# Side-chain requirements of a nanobody against an HxlR family regulator

The target is an HxlR family transcriptional regulator from the Terrabacteria group.

Target sequence: MPILCALNQDGTTRYNELKRKIRGITNTMLASSLKELEEDGLICRKQYMEMPVRVEYALTDLCSDLMPILRQLAHWGIQVQESE

Starting nanobody, numbered sequentially rather than by an antibody scheme: QVQLQESGGGLVQPGSSLRLSCAASGFDFEDYNMHWVRQAPGKGPEWVSIINSDGTEANYATSVKGRFSISRDNPSKTLYLQMNSLRPEDSAVYYCARSSDYYADYEYYDLAEAYRGQGTQVTVSS

This is the structural model for those sequences.
Amino acid sequence: MPILCALNQDGTTRYNELKRKIRGITNTMLASSLKELEEDGLICRKQYMEMPVRVEYALTDLCSDLMPILRQLAHWGIQVQESE
Amino acid sequence: QVQLQESGGGLVQPGSSLRLSCAASGFDFEDYNMHWVRQAPGKGPEWVSIINSDGTEANYATSVKGRFSISRDNPSKTLYLQMNSLRPEDSAVYYCARSSDYYADYEYYDLAEAYRGQGTQVTVSS
């Protein structure tokens, strides 16, 4: 969820920038999460053959359409958690 | 298990050419960027070249650009470095190296530890 939110807010984002934005995430956690999101069709990856290699991620159109729904679900979950 | 084995080094005169090979096994070679790194005695590792997973793009350190050419053959799981116009300062142990992860971009120097072979010695001497 934090990865999708960051990409939705900022657009195309470099791997190292994503890592800095998500507090406490390790390279292993971030790389495995990006793999799953790409396999699910929610993000796309672009590689630039610089030194060091630069990798960027963006939401697919499918995921951009889904984000308002995901935000509503997150809001509902907070309300449920706060009720007695 | 990731295995990389370099070969093709030797003792040559300045101006000579050598072609290094790296045999890869234990991973899906075609999914990874590959690198050549070299290390001279008493110095830290120096990045030489990178090639992308399908071999369509490459880049080089400025010290070797125009003289060295990286290539790969994915069916045979082999990485190559063609070294032309060799100079004494090219003398080093040459390592082939795999990127640590396809989805990450680097941290500059992850190549030193994770996935490299034993190296092949190149010595350029008159």

All structures, and all effects of changes on binding, are computed rather than measured.

## The CDR3 loop and its surroundings

The first step makes Y102->P and Y106->H in CDR3. Neither tyrosine has assignable contacts, because the starting nanobody cannot be placed reliably on the target. Owing to these changes, the predicted complex strengthens, and this becomes the working design. The P102 backbone hydrogen-bonds to target R45, while H106 rests against target V53 and forms a backbone-to-backbone hydrogen bond with it. Proline may restrain the loop in a suitable shape, although the two contributions cannot be separated.

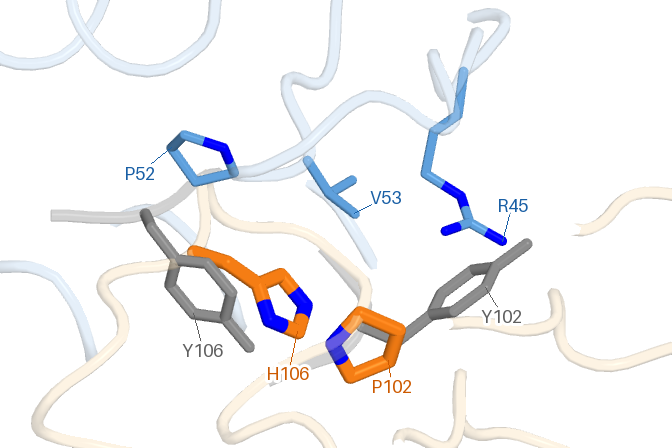
Y102->P and Y106->H beside target R45, P52 and V53, with old side chains gray, new ones orange and target residues blue. Only one of the repeated predictions is pictured each time, with dashes for its possible hydrogen bonds; the text follows the consensus of the predictions, so the two can differ.

The next step combines I50->V and Y103->N. In CDR2, I50 touches target M49, while Y103 lies among target A31, L34, K35, E38, R45 and Y57, hydrogen-bonding to E38 and, through its backbone, to Y57. If we introduce both changes, we expect much looser binding. No reliable bound arrangement remains, plausibly because both replacements remove nonpolar surface and asparagine cannot fill the space of an aromatic ring.

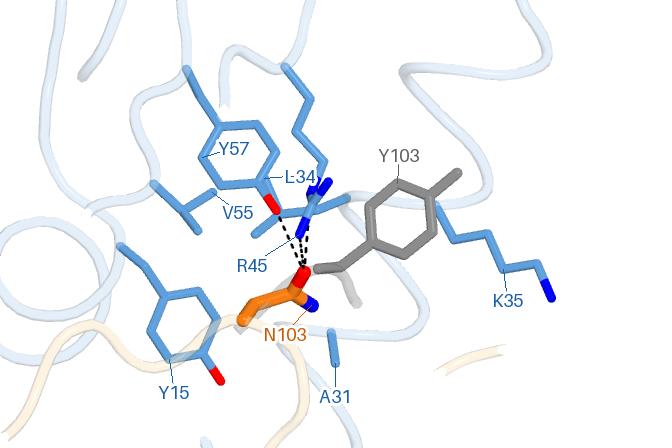
Y103->N among target A31, L34, K35, R45 and Y57.

A104->G removes a methyl group that touches target Y15, and H106->Y replaces the histidine against target V53. Following this pair, the binder is predicted to hold the target less tightly than the working design does. Its placement becomes uncertain, which could reflect either a more flexible backbone or the larger ring.

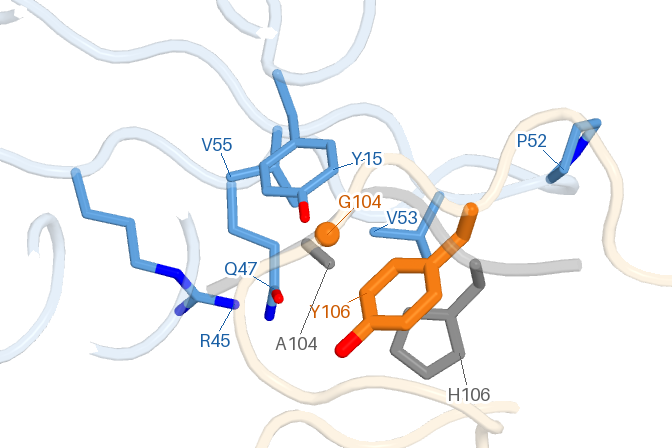
A104->G and H106->Y near target Y15, R45, V53 and V55.

A104->G, again at the contact with target Y15, is next paired with S99->D, whose serine has no consistent target partner. The computed assessment is a probable large gain in affinity, and both changes enter the working design. D99 only grazes target V53, as G104 does Y15, but their neighbours rearrange. H106 gains packing on target V55, and E107 takes over from D105 a salt bridge to target R14 and packing on target N16. Y103 loses its backbone bond to target Y57. The benefit may therefore come from reseating the loop, with neither change individually creditable.

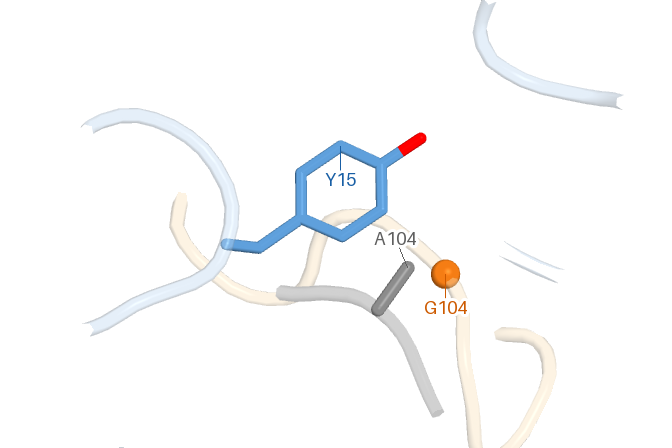
A104->G beside target Y15.

## The centre of CDR3 and the adjacent loops

N33->Q lengthens a CDR1 residue that hydrogen-bonds to target Q47, and H106->R replaces the ring on target V55. If the binder undergoes both changes, the complex is expected to form far less readily. No dependable structure emerges. Glutamine may overreach its partner, or the long, charged arginine may suit a small hydrophobic surface poorly.

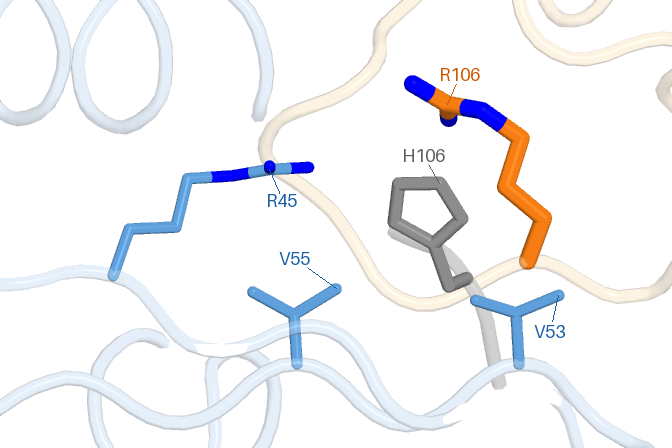
H106->R near target R45, V53 and V55.

In the step combining N52->D and D105->K, the original asparagine touches target M49, and the original aspartate lies against target Y15 and hydrogen-bonds to target N16. Predicted binding after these changes is sharply reduced, with no well-defined complex. A charge beside methionine could be costly, as could exchanging a short hydrogen-bond acceptor for a long cation.

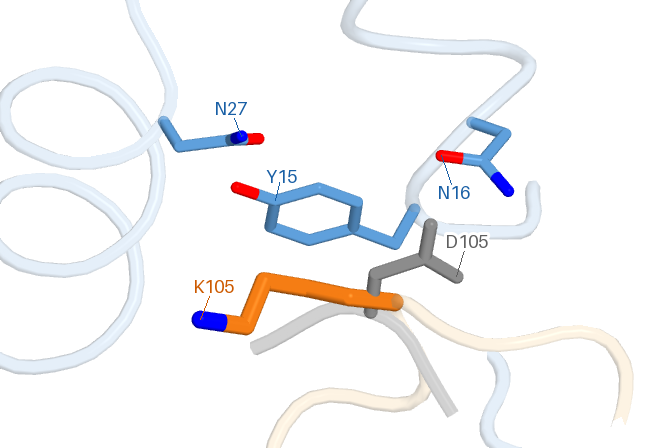
D105->K near target Y15, N16 and N27.

H106->Y is now made alone, at the contact with target V55. Owing to this change, the modelled complex weakens greatly. Yet the tyrosine touches target V53 and V55 and hydrogen-bonds to target R45, and binder N59 gains packing on target M49. These contacts do not explain the loss, and they show that added interactions need not improve a design.

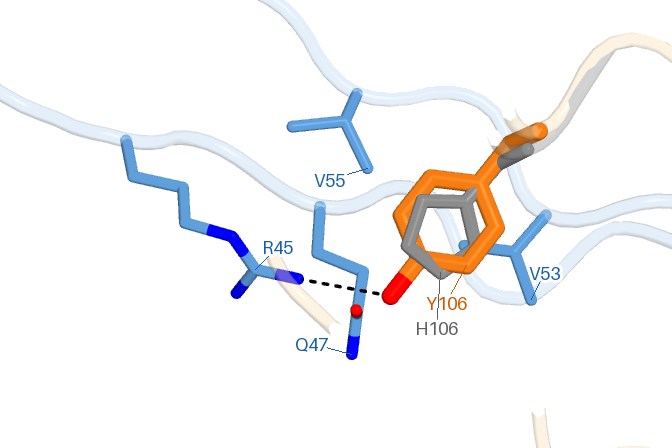
H106->Y beside target R45, Q47, V53 and V55.

P102->E replaces the proline whose backbone bonds to target R45. If we introduce it, the prediction is much looser binding, and the nanobody loses its defined position. Although glutamate could in principle pair with arginine, the backbone restraint of proline appears more valuable here.

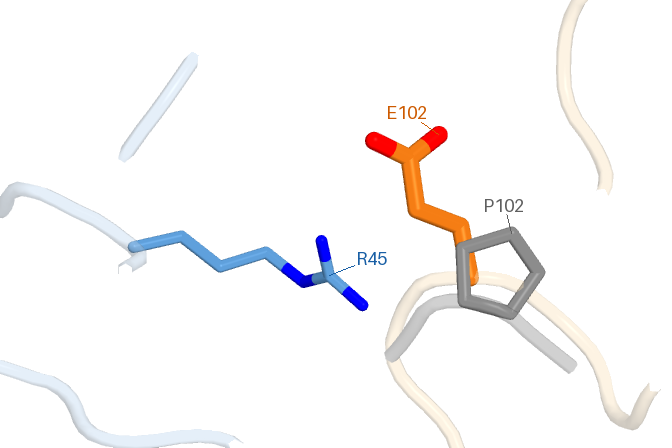
P102->E beside target R45.

## CDR3 against the target's helices and loops

G104->L and E107->D are introduced together. G104 brushes target Y15, while E107 lies against target R14 and N16, forming a salt bridge with the former and a hydrogen bond with the latter. Following these changes, the nanobody is expected to bind far less tightly, and its contacts cannot be assigned. Aspartate keeps the charge but may lack the reach, while leucine may crowd the loop.

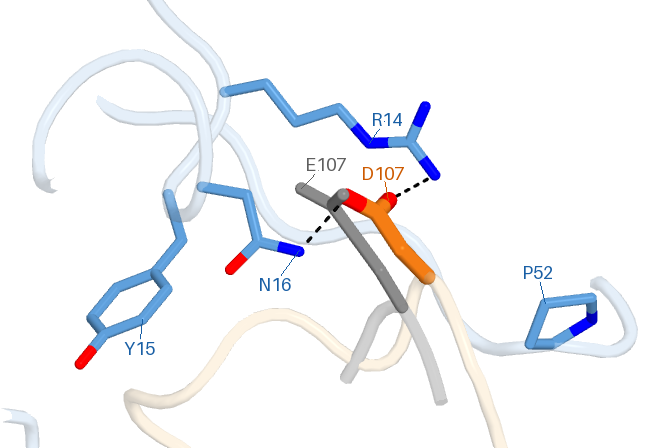
E107->D near target R14, Y15 and N16.

Y109->L alters a residue resting on target M51. The computed verdict is a probable large loss of affinity, with no trustworthy placement. Methionine packs well against aromatic faces, so the likely requirement is a broad ring, which leucine lacks despite being hydrophobic.

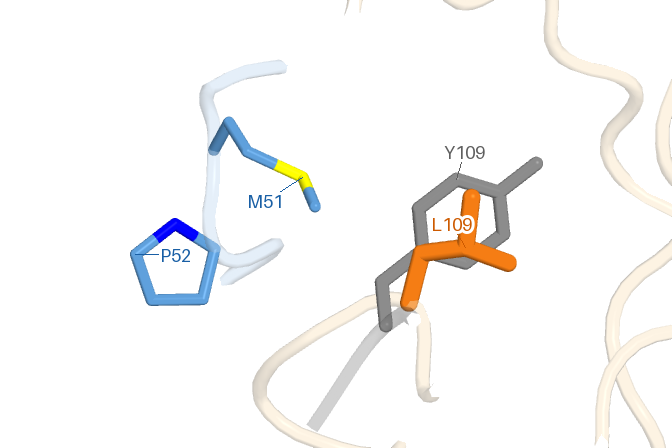
Y109->L beside target M51 and P52.

Y103->W enlarges the ring held between the target's helical A31, L34, K35 and E38 and its strand residues R45 and Y57. If the binder undergoes this change, the modelled complex forms much less readily. Tryptophan keeps the helix contacts, including the E38 hydrogen bond, and gains a backbone bond to Y57, but it no longer packs against R45 or Y57. Tyrosine seems better shaped to engage both sides.

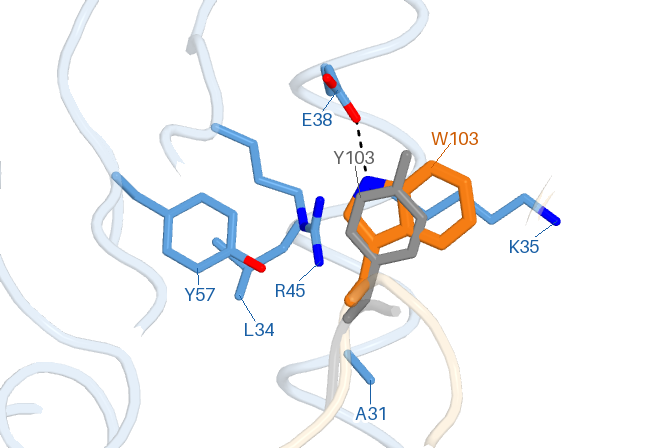
Y103->W among target A31, L34, K35, E38, R45 and Y57.

G104->Y and Y108->D alter residues in glancing contact with target Y15 and N16, respectively. Binding after this step is predicted to fall steeply. Y104 lies against target Y15, N27 and A31, while D108 has no persistent partner. Y103 recovers its backbone bond to target Y57, and D105 regains its salt bridge to target R14 and bonds to the N16 backbone. Meanwhile, H106 and E107 lose their packing on target V55 and N16. This partly reverses the earlier loop rearrangement, which may account for the loss.

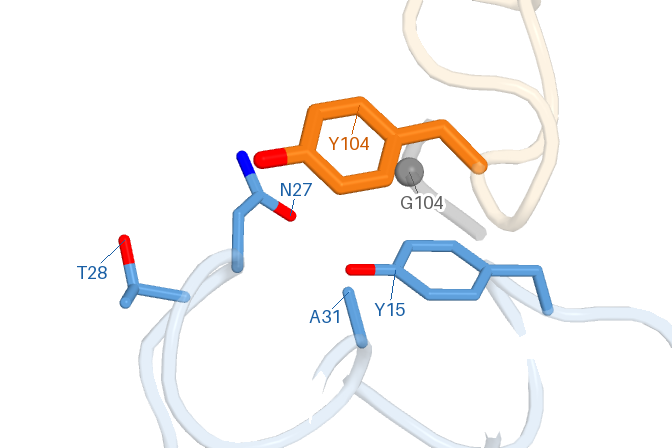
G104->Y near target Y15, N27, T28 and A31.

Y108->N alone replaces the tyrosine that skims target N16. Owing to this change, the predicted complex strengthens, and N108 joins the working design. The asparagine also makes only marginal contact with N16, but neighbouring E107 gains a hydrogen bond to the backbone of target Y15. The benefit is probably indirect, with the smaller residue letting E107 settle.

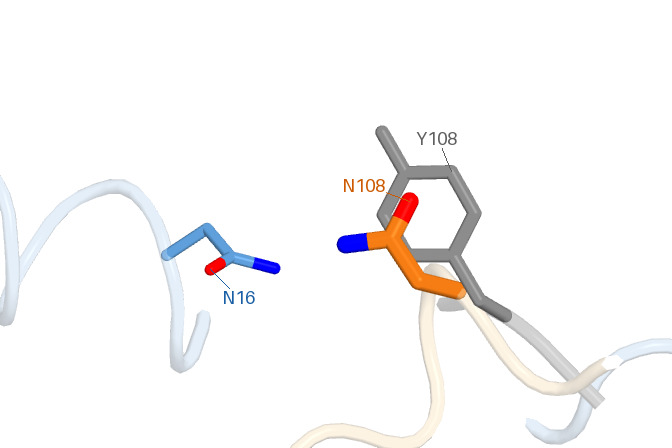
Y108->N beside target N16.

## Contacts across the three CDRs

In CDR2, E57->W replaces a residue touching target M49, and N59->I replaces one that hydrogen-bonds to the M49 backbone. If we introduce both, we expect looser binding. W57 contacts target Q47 and M49, and I59 contacts target M49 and E50, but the hydrogen bond disappears. Binder I50 and N52 also lose their packing on M49, as does E107 on target R14. The added hydrophobic bulk appears to displace existing contacts.

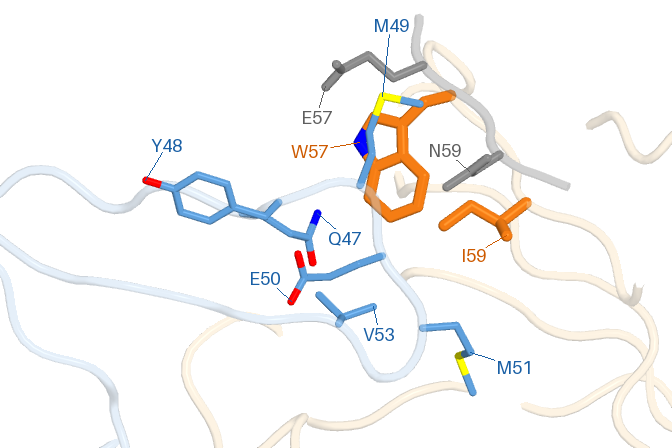
E57->W and N59->I near target Q47, M49, E50 and M51.

N33->Q is next combined with D105->N. N33 hydrogen-bonds to target Q47, while D105 touches target Y15 and bonds to target N16. Following these changes, the binder is predicted to bind far less tightly and cannot be positioned with confidence. Both changes are conservative, suggesting that length at 33, charge at 105, or both are important.

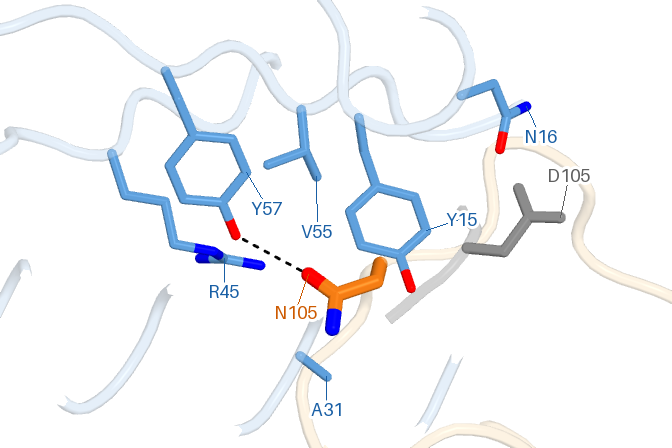
D105->N near target Y15 and N16.

P102->K replaces the proline bonded through its backbone to target R45, while N108->Y restores tyrosine at the light contact with target N16. The computed reading is probably a large loss of affinity, and no settled complex is found. Because the earlier working design with Y108 had a defined interface, lysine is implicated, perhaps through lost rigidity or repulsion from R45.

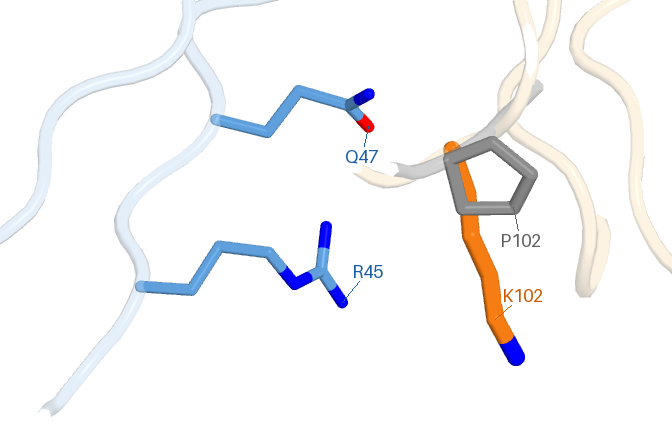
P102->K beside target R45 and Q47.

## The assembled interface

The best design carries S99->D, Y102->P, A104->G, Y106->H and Y108->N. It has a confidently modelled interface and is predicted to bind far better than the starting nanobody.

Final sequence: QVQLQESGGGLVQPGSSLRLSCAASGFDFEDYNMHWVRQAPGKGPEWVSIINSDGTEANYATSVKGRFSISRDNPSKTLYLQMNSLRPEDSAVYYCARDSDPYGDHENYDLAEAYRGQGTQVTVSS

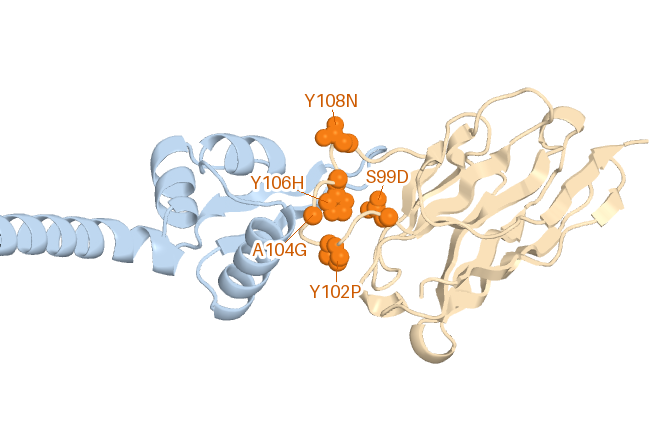
The final complex, with the target pale blue, the binder pale orange and side chains that differ from the start as orange spheres.

The predictions favor an interface carried largely by CDR3. Single changes support proline at binder position 102 beside target R45, tyrosine at 103 between helix and strands, histidine at 106 on target V53 and V55, and an aromatic ring at 109 on target M51. Paired changes suggest, less firmly, keeping the acidic D105 and E107 against the target's R14 to N16 segment. D99 with G104, and the small polar N108, appear to help by positioning their neighbours.

Around this core, the favored design keeps binder N33 bonded to target Q47. It surrounds target M49 with binder I50, N52, E57 and N59, and target M51 with binder H35, W47, Y109 and L111. The predictions disfavor larger rings at 103 and 106 and charged residues at 102, along with combinations that put bulk at 104, lengthen 33 or make 57 and 59 hydrophobic. Overall, they reward side chains that preserve the fit of the loop over those that merely add contacts.